Mutations in an antibody Fv designed against ribosomal protein uS8

The target was small ribosomal subunit protein uS8: MFITDPISDMIVRIKNANQRKFKTVLIPYSNKKAKILEILLNEGYISSFVTKGEGKDKTLEVALKYKGNQSAIIDFKRISKPGLRVYAAANNLSSVLSGYGTVIISTSKGVMTEKQARKENVGGEVLAYIW

The starting Fv, numbered sequentially along each chain, was: VH: QVQLVQSGAEVKKPGASVKVSCKGSGYTYTNYYMHWVRQAPGQRLEWIGEIDSSDSLTKYNQKFKGRVTLTVDISASTAYMELSSLRSEDTAVYYCARRESRGGLIKEIWGQGTLVTVSS VL: DVVMTQSPLSLPVTPGEPASISCRSSQSSNDIFGPIFVNWYLQKPGQSPQLLIYGVSNRASGVPDRFSGSGSGTDFTLKISRVEAEDVGVYYCMQHSASSITFGQGTKVEIK

The two are predicted to dock like this:
């Protein structure tokens, strides 16, 4: 079984779990996915995540966040895709989501938010929007 | 509970400037957007601009043609809107509105409004 | 820029009955610039505006569940399932995009 876009796979797993009101969701591990989840945690979209297992069975267990019946994630969209990459310069990372959400960017200094990328004065690949 | 308290009413002559303050109280995050919105008598709400408290990045309504400057003093928990070259049509109640996001959970608090009257 | 058009502009209501306010945008969302966020506000007499609904359908904290928002594309609706006396005031829709923020004309809701 091949996952051609591992980031899209993570997004779909999280969105499906939110729709079903699950408490947790399991995601196959990668360093980039863990960095993205750290952003989601810090920005308040998830409650926590932990790494479980070893080797090729290593997974990320994500605790989803709700307030009442409302998910903390309204939408989560893949922007840059293997067939169509999307990049932005540091000065073009202004409030695209107008304070309602977060732009997740892969830069030479790591995976970070649009605000952190502006602070670090780096551009990068626009991985996803979340709100 | 977070509250925004704005400076008092002002009366100005055409051509003058006004600087309205908006002070936060209660629990304050340093990562928020402060919006400024005005309402002329009997008119709809009109957006003036926004400032990102984390890096002071601003976005302005082009209608104001560089007459507006938004700033934030994080240490004083106070945002400012300065509007220059005042005209009679600038007579309005000016509101600050603070928006915070924790995930998709939005919290938005408005100040009480500041009446600015521009008359000769 | 995006024009937000509300209907009706005046809405007399009877307490206990439903009310509905429509808002139409001159543009729909654009994938390149991200979503367009549609919010609803209530300005009670003599008060500042308060957020009721954000992002089309999400109720703000402390807002009673009799308020609901819906819509897609260019057409958006605020519904009040059972109007109470405290719901009087002017209701505004607002669009928030990467480039602009614009408000509708307002709908004055009053007890008849």

All structures and changes in binding described here were predicted, and none was measured.

The first variant had glutamine in place of light-chain Phe37 and ranked worse than the starting design, which remained the incumbent. In CDR-L1, the phenylalanine had rested against target Leu97, Tyr100 and Trp131. Glutamine kept only Trp131, and light-chain Pro35 also lost its packing, suggesting that a polar amide suited this hydrophobic patch poorly.

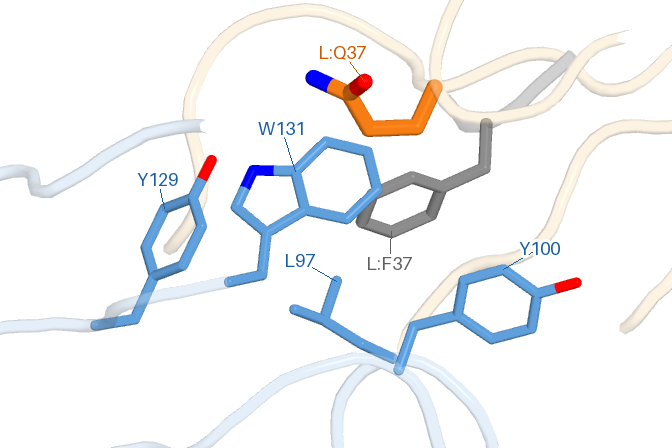
Glutamine (orange) in place of light-chain Phe37 (gray), with target Leu97, Tyr100, Tyr129 and Trp131 (blue). Each close-up shows one of several predicted models, with close polar atoms joined by dashes; the text counts only contacts that most of the models share.

Threonine in place of heavy-chain Lys59 underperformed in silico. Both side chains at this CDR-H2 position only grazed the target near Ser95. The cost may have been indirect, since light-chain Pro35 and Ala98 lost their respective contacts with target Trp131 and Val96, although other packing appeared.

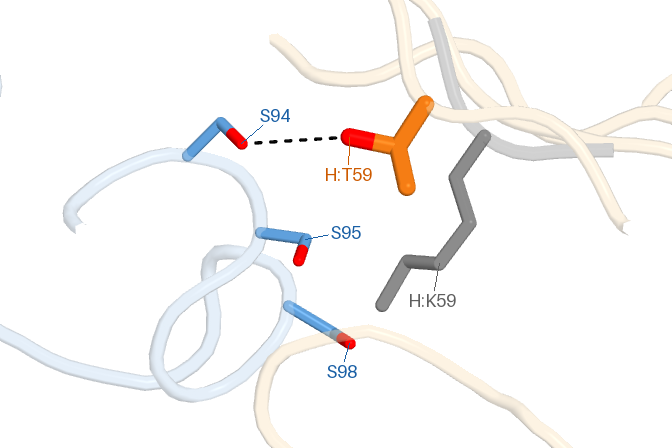
Threonine in place of heavy-chain Lys59, with target Ser94, Ser95 and Ser98.

With glutamate in place of light-chain Phe37, the Fv was expected to be a far weaker binder. Like glutamine, glutamate retained target Trp131 but gave up Leu97 and Tyr100, and light-chain Pro35 again disengaged. The larger penalty probably reflected the cost of bringing a charge against a nonpolar surface.

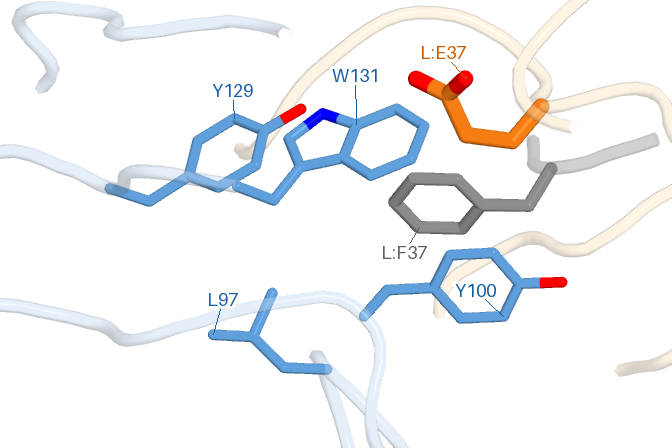
Glutamate in place of light-chain Phe37, with target Leu97, Tyr100, Tyr129 and Trp131.

Asparagine in place of heavy-chain Ser101, in CDR-H3, ranked worse. Serine had made little contact, whereas asparagine lay against target Tyr100 and hydrogen-bonded to the backbone of Gly99 and Tyr100. However, the backbone hydrogen bond between heavy-chain Gly104 and target Ala72 disappeared, which may have outweighed those gains.

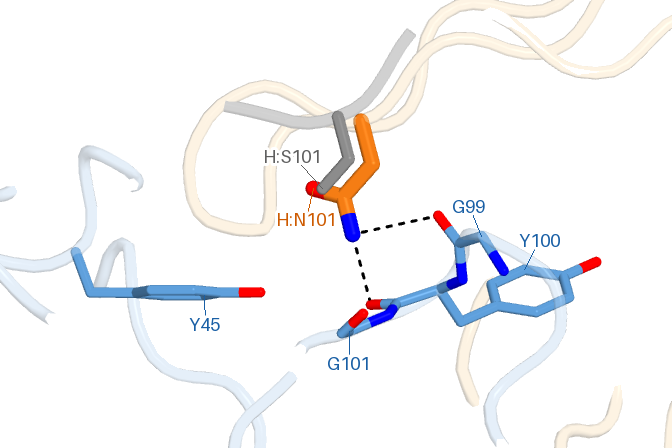
Asparagine in place of heavy-chain Ser101, with target Tyr45, Gly99, Tyr100 and Gly101.

A variant with alanine in place of heavy-chain Gly103 underperformed the incumbent in silico. Alanine preserved the backbone hydrogen bond to target Glu43 and added packing against Gly44 and Tyr45. Among other shifts, heavy-chain Leu105 left target Lys67 and light-chain Phe37 left target Tyr100, so the extra methyl group may have altered how the Fv was seated.

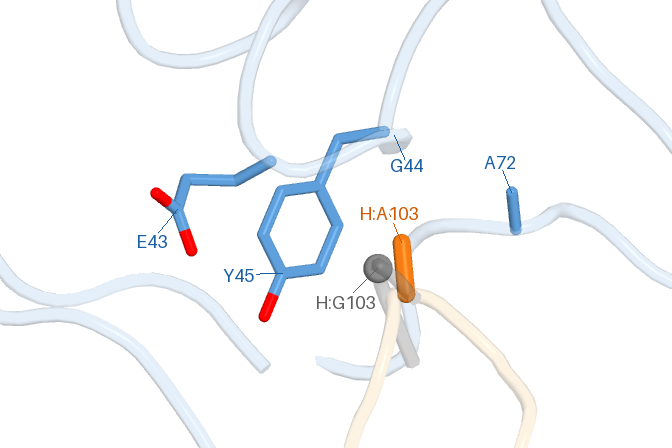
Alanine in place of heavy-chain Gly103, with target Glu43, Gly44, Tyr45 and Ala72.

Valine in place of light-chain Asn58, in CDR-L2, ranked better, and this variant became the incumbent. Asparagine had touched target Ile74, while valine met both Ile74 and Gln70, and heavy-chain Leu105 gained contact with target Ala72. A small nonpolar side chain plausibly suited the isoleucine better, enough to offset the loss of some heavy-chain contacts with target Lys115 and Arg118.

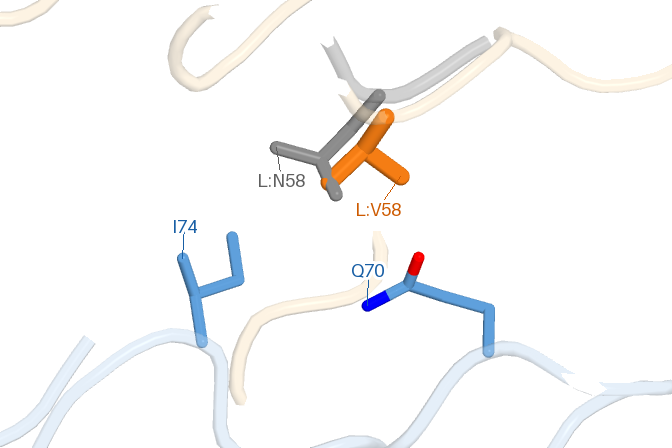
Valine in place of light-chain Asn58, with target Gln70 and Ile74.

On that background, arginine in place of heavy-chain Asp55 was expected to give a weaker binder. The CDR-H2 aspartate had formed a salt bridge with target Arg118, but arginine found no lasting partner. Heavy-chain Asp52 switched from target Lys115 to Arg118, and CDR-H3 lost contacts with target Ala72. Repulsion from the target's basic patch was a likely cause.

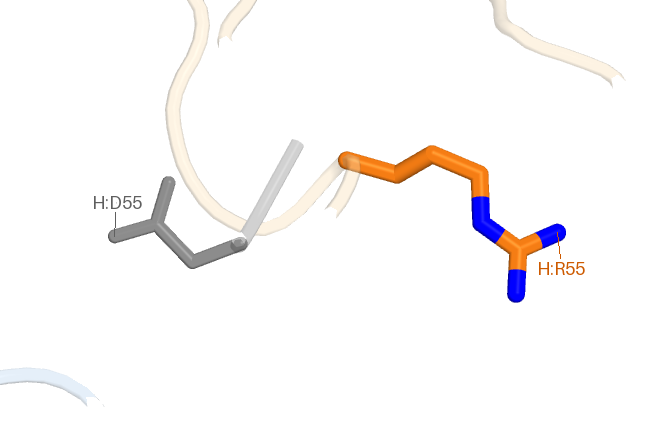
Arginine in place of heavy-chain Asp55, with the previous binder superimposed on the new pose.

Arginine in place of heavy-chain Ser101 outperformed the incumbent in silico and was carried forward. Where serine had only brushed target Gly99, arginine formed a salt bridge with Glu43, hydrogen-bonded to Tyr45 and Thr102, and lay along Tyr100 and Gly101. Its length and charge apparently gave it partners that asparagine had not reached. Neighboring heavy-chain Arg102 also gained a hydrogen bond to the backbone of target Asn42.

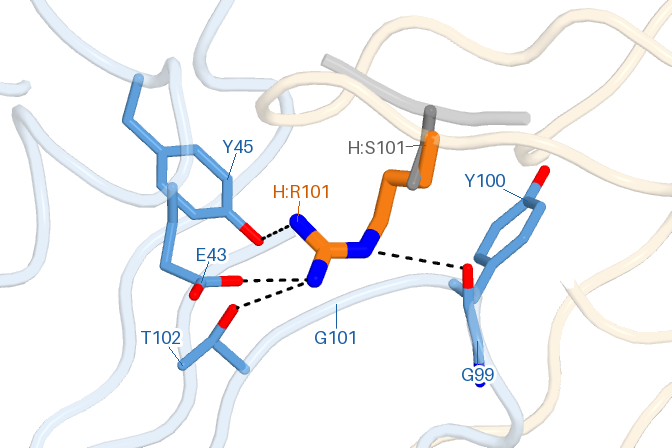
Arginine in place of heavy-chain Ser101, with target Glu43, Tyr45 and Gly99 through Thr102.

Lysine in place of heavy-chain Arg102 left the ranking essentially unchanged and was not adopted. The hydrogen bond to target Asn42 gave way to glancing contact with Glu43 and Gly44, implying that this bond contributed little.

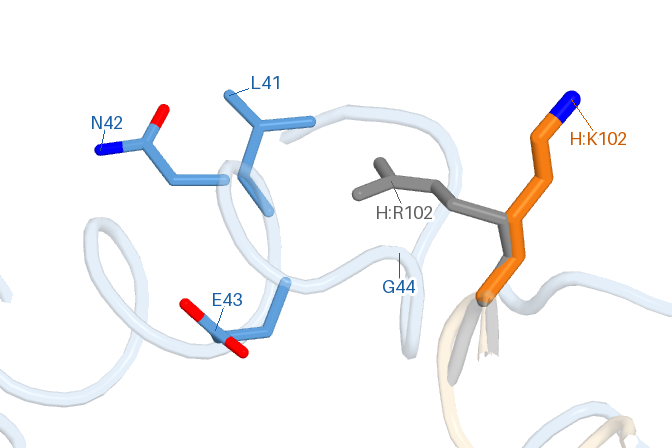
Lysine in place of heavy-chain Arg102, with target Leu41 through Gly44.

With threonine in place of heavy-chain Arg101, the design ranked worse. Threonine hydrogen-bonded to the backbone of target Gly99 but lost the arginine's network, including Glu43, Tyr45 and Thr102. As with asparagine, a short polar side chain bonded to the nearby backbone seemed insufficient.

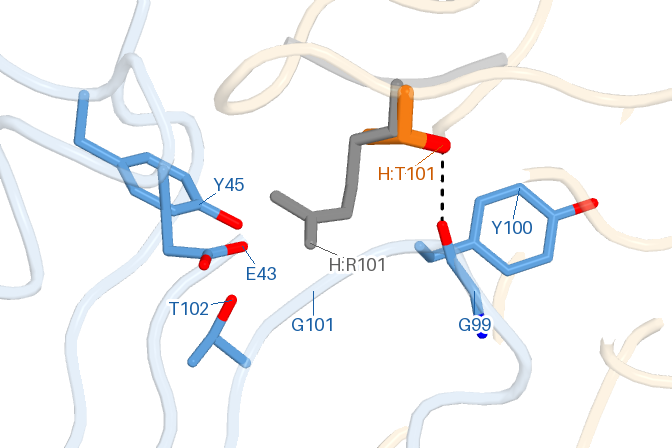
Threonine in place of heavy-chain Arg101, with target Glu43, Tyr45 and Gly99 through Thr102.

The variant with tyrosine in place of heavy-chain Leu105 was expected to be a stronger binder and became the incumbent. This CDR-H3 leucine had leaned on target Lys67 and Ala72. Tyrosine extended the packing to Gln70 and Ser71 and hydrogen-bonded to the backbone of Lys67, Gln70 and Ala72. A broad ring bearing a hydroxyl appeared well matched to a target loop with available backbone groups.

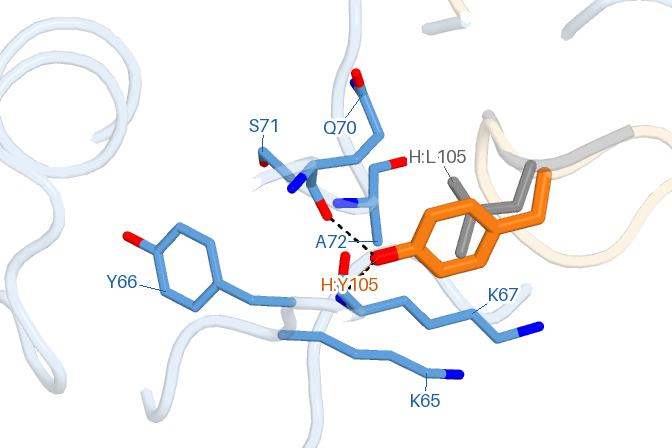
Tyrosine in place of heavy-chain Leu105, with target Lys67, Gln70, Ser71 and Ala72.

Valine in place of heavy-chain Leu57 ranked about level with the incumbent, and leucine was retained. The shorter CDR-H2 side chain scarcely reached target Arg118, against which leucine had packed, so that packing seemed dispensable.

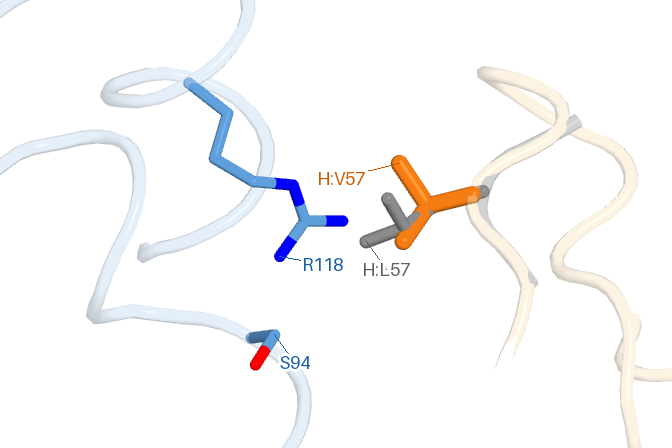
Valine in place of heavy-chain Leu57, with target Ser94 and Arg118.

Proline in place of heavy-chain Tyr105 underperformed by a wide margin in silico. Only a faint contact with target Lys67 remained of the tyrosine's interactions, and heavy-chain Arg101 lost its hold on target Tyr100, Gly101 and Thr102. Proline restricts the backbone and lacks an amide hydrogen, so the mutation probably distorted CDR-H3 as well as removing the aromatic ring.

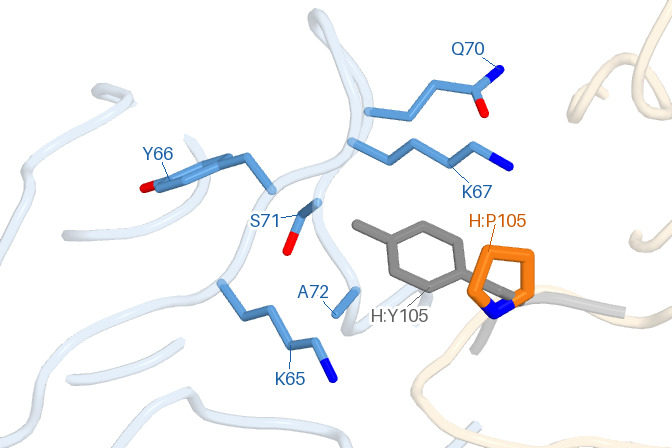
Proline in place of heavy-chain Tyr105, with target Lys67, Gln70, Ser71 and Ala72.

Asparagine in place of light-chain Asp31 made no appreciable difference to the ranking, and the incumbent stood. The aspartate had no persistent target contact and asparagine merely skimmed target Lys77, consistent with a peripheral CDR-L1 position.

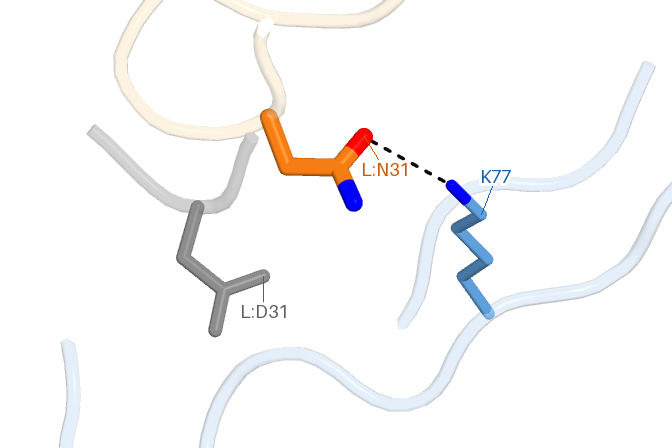
Asparagine in place of light-chain Asp31, with target Lys77.

The best design combined light-chain Val58 with heavy-chain Arg101 and Tyr105. It ranked far better than the starting Fv, and its interface was predicted with confidence. Its sequence was: VH: QVQLVQSGAEVKKPGASVKVSCKGSGYTYTNYYMHWVRQAPGQRLEWIGEIDSSDSLTKYNQKFKGRVTLTVDISASTAYMELSSLRSEDTAVYYCARRERRGGYIKEIWGQGTLVTVSS VL: DVVMTQSPLSLPVTPGEPASISCRSSQSSNDIFGPIFVNWYLQKPGQSPQLLIYGVSVRASGVPDRFSGSGSGTDFTLKISRVEAEDVGVYYCMQHSASSITFGQGTKVEIK

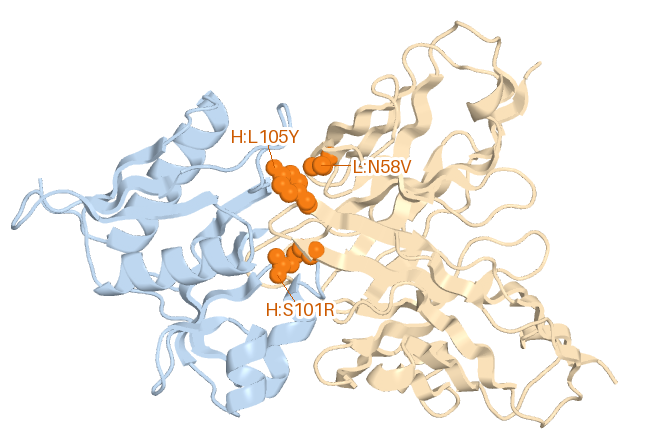
The final complex, with the target in pale blue, the binder in pale orange and side chains that differ from the start as orange spheres.

Overall, the predictions favored a CDR-H3 with a long, positive side chain at heavy-chain position 101, reaching target Glu43, Tyr45 and Thr102, and a hydrogen-bonding aromatic at heavy-chain position 105, covering the target loop from Lys67 to Ala72. They also favored an aromatic ring at light-chain position 37 against target Leu97, Tyr100 and Trp131, a small hydrophobic residue at light-chain position 58 beside target Ile74, and an acid at heavy-chain position 55 facing target Arg118. Heavy-chain positions 57 and 102 and light-chain position 31 tolerated conservative mutations. The predictions disfavored polar or charged residues at light-chain position 37 and, in the heavy chain, a positive charge at 55, threonine in place of Lys59, short polar residues at 101, alanine in place of Gly103 and proline at 105. New local contacts did not guarantee a better ranking when contacts elsewhere in the interface were lost.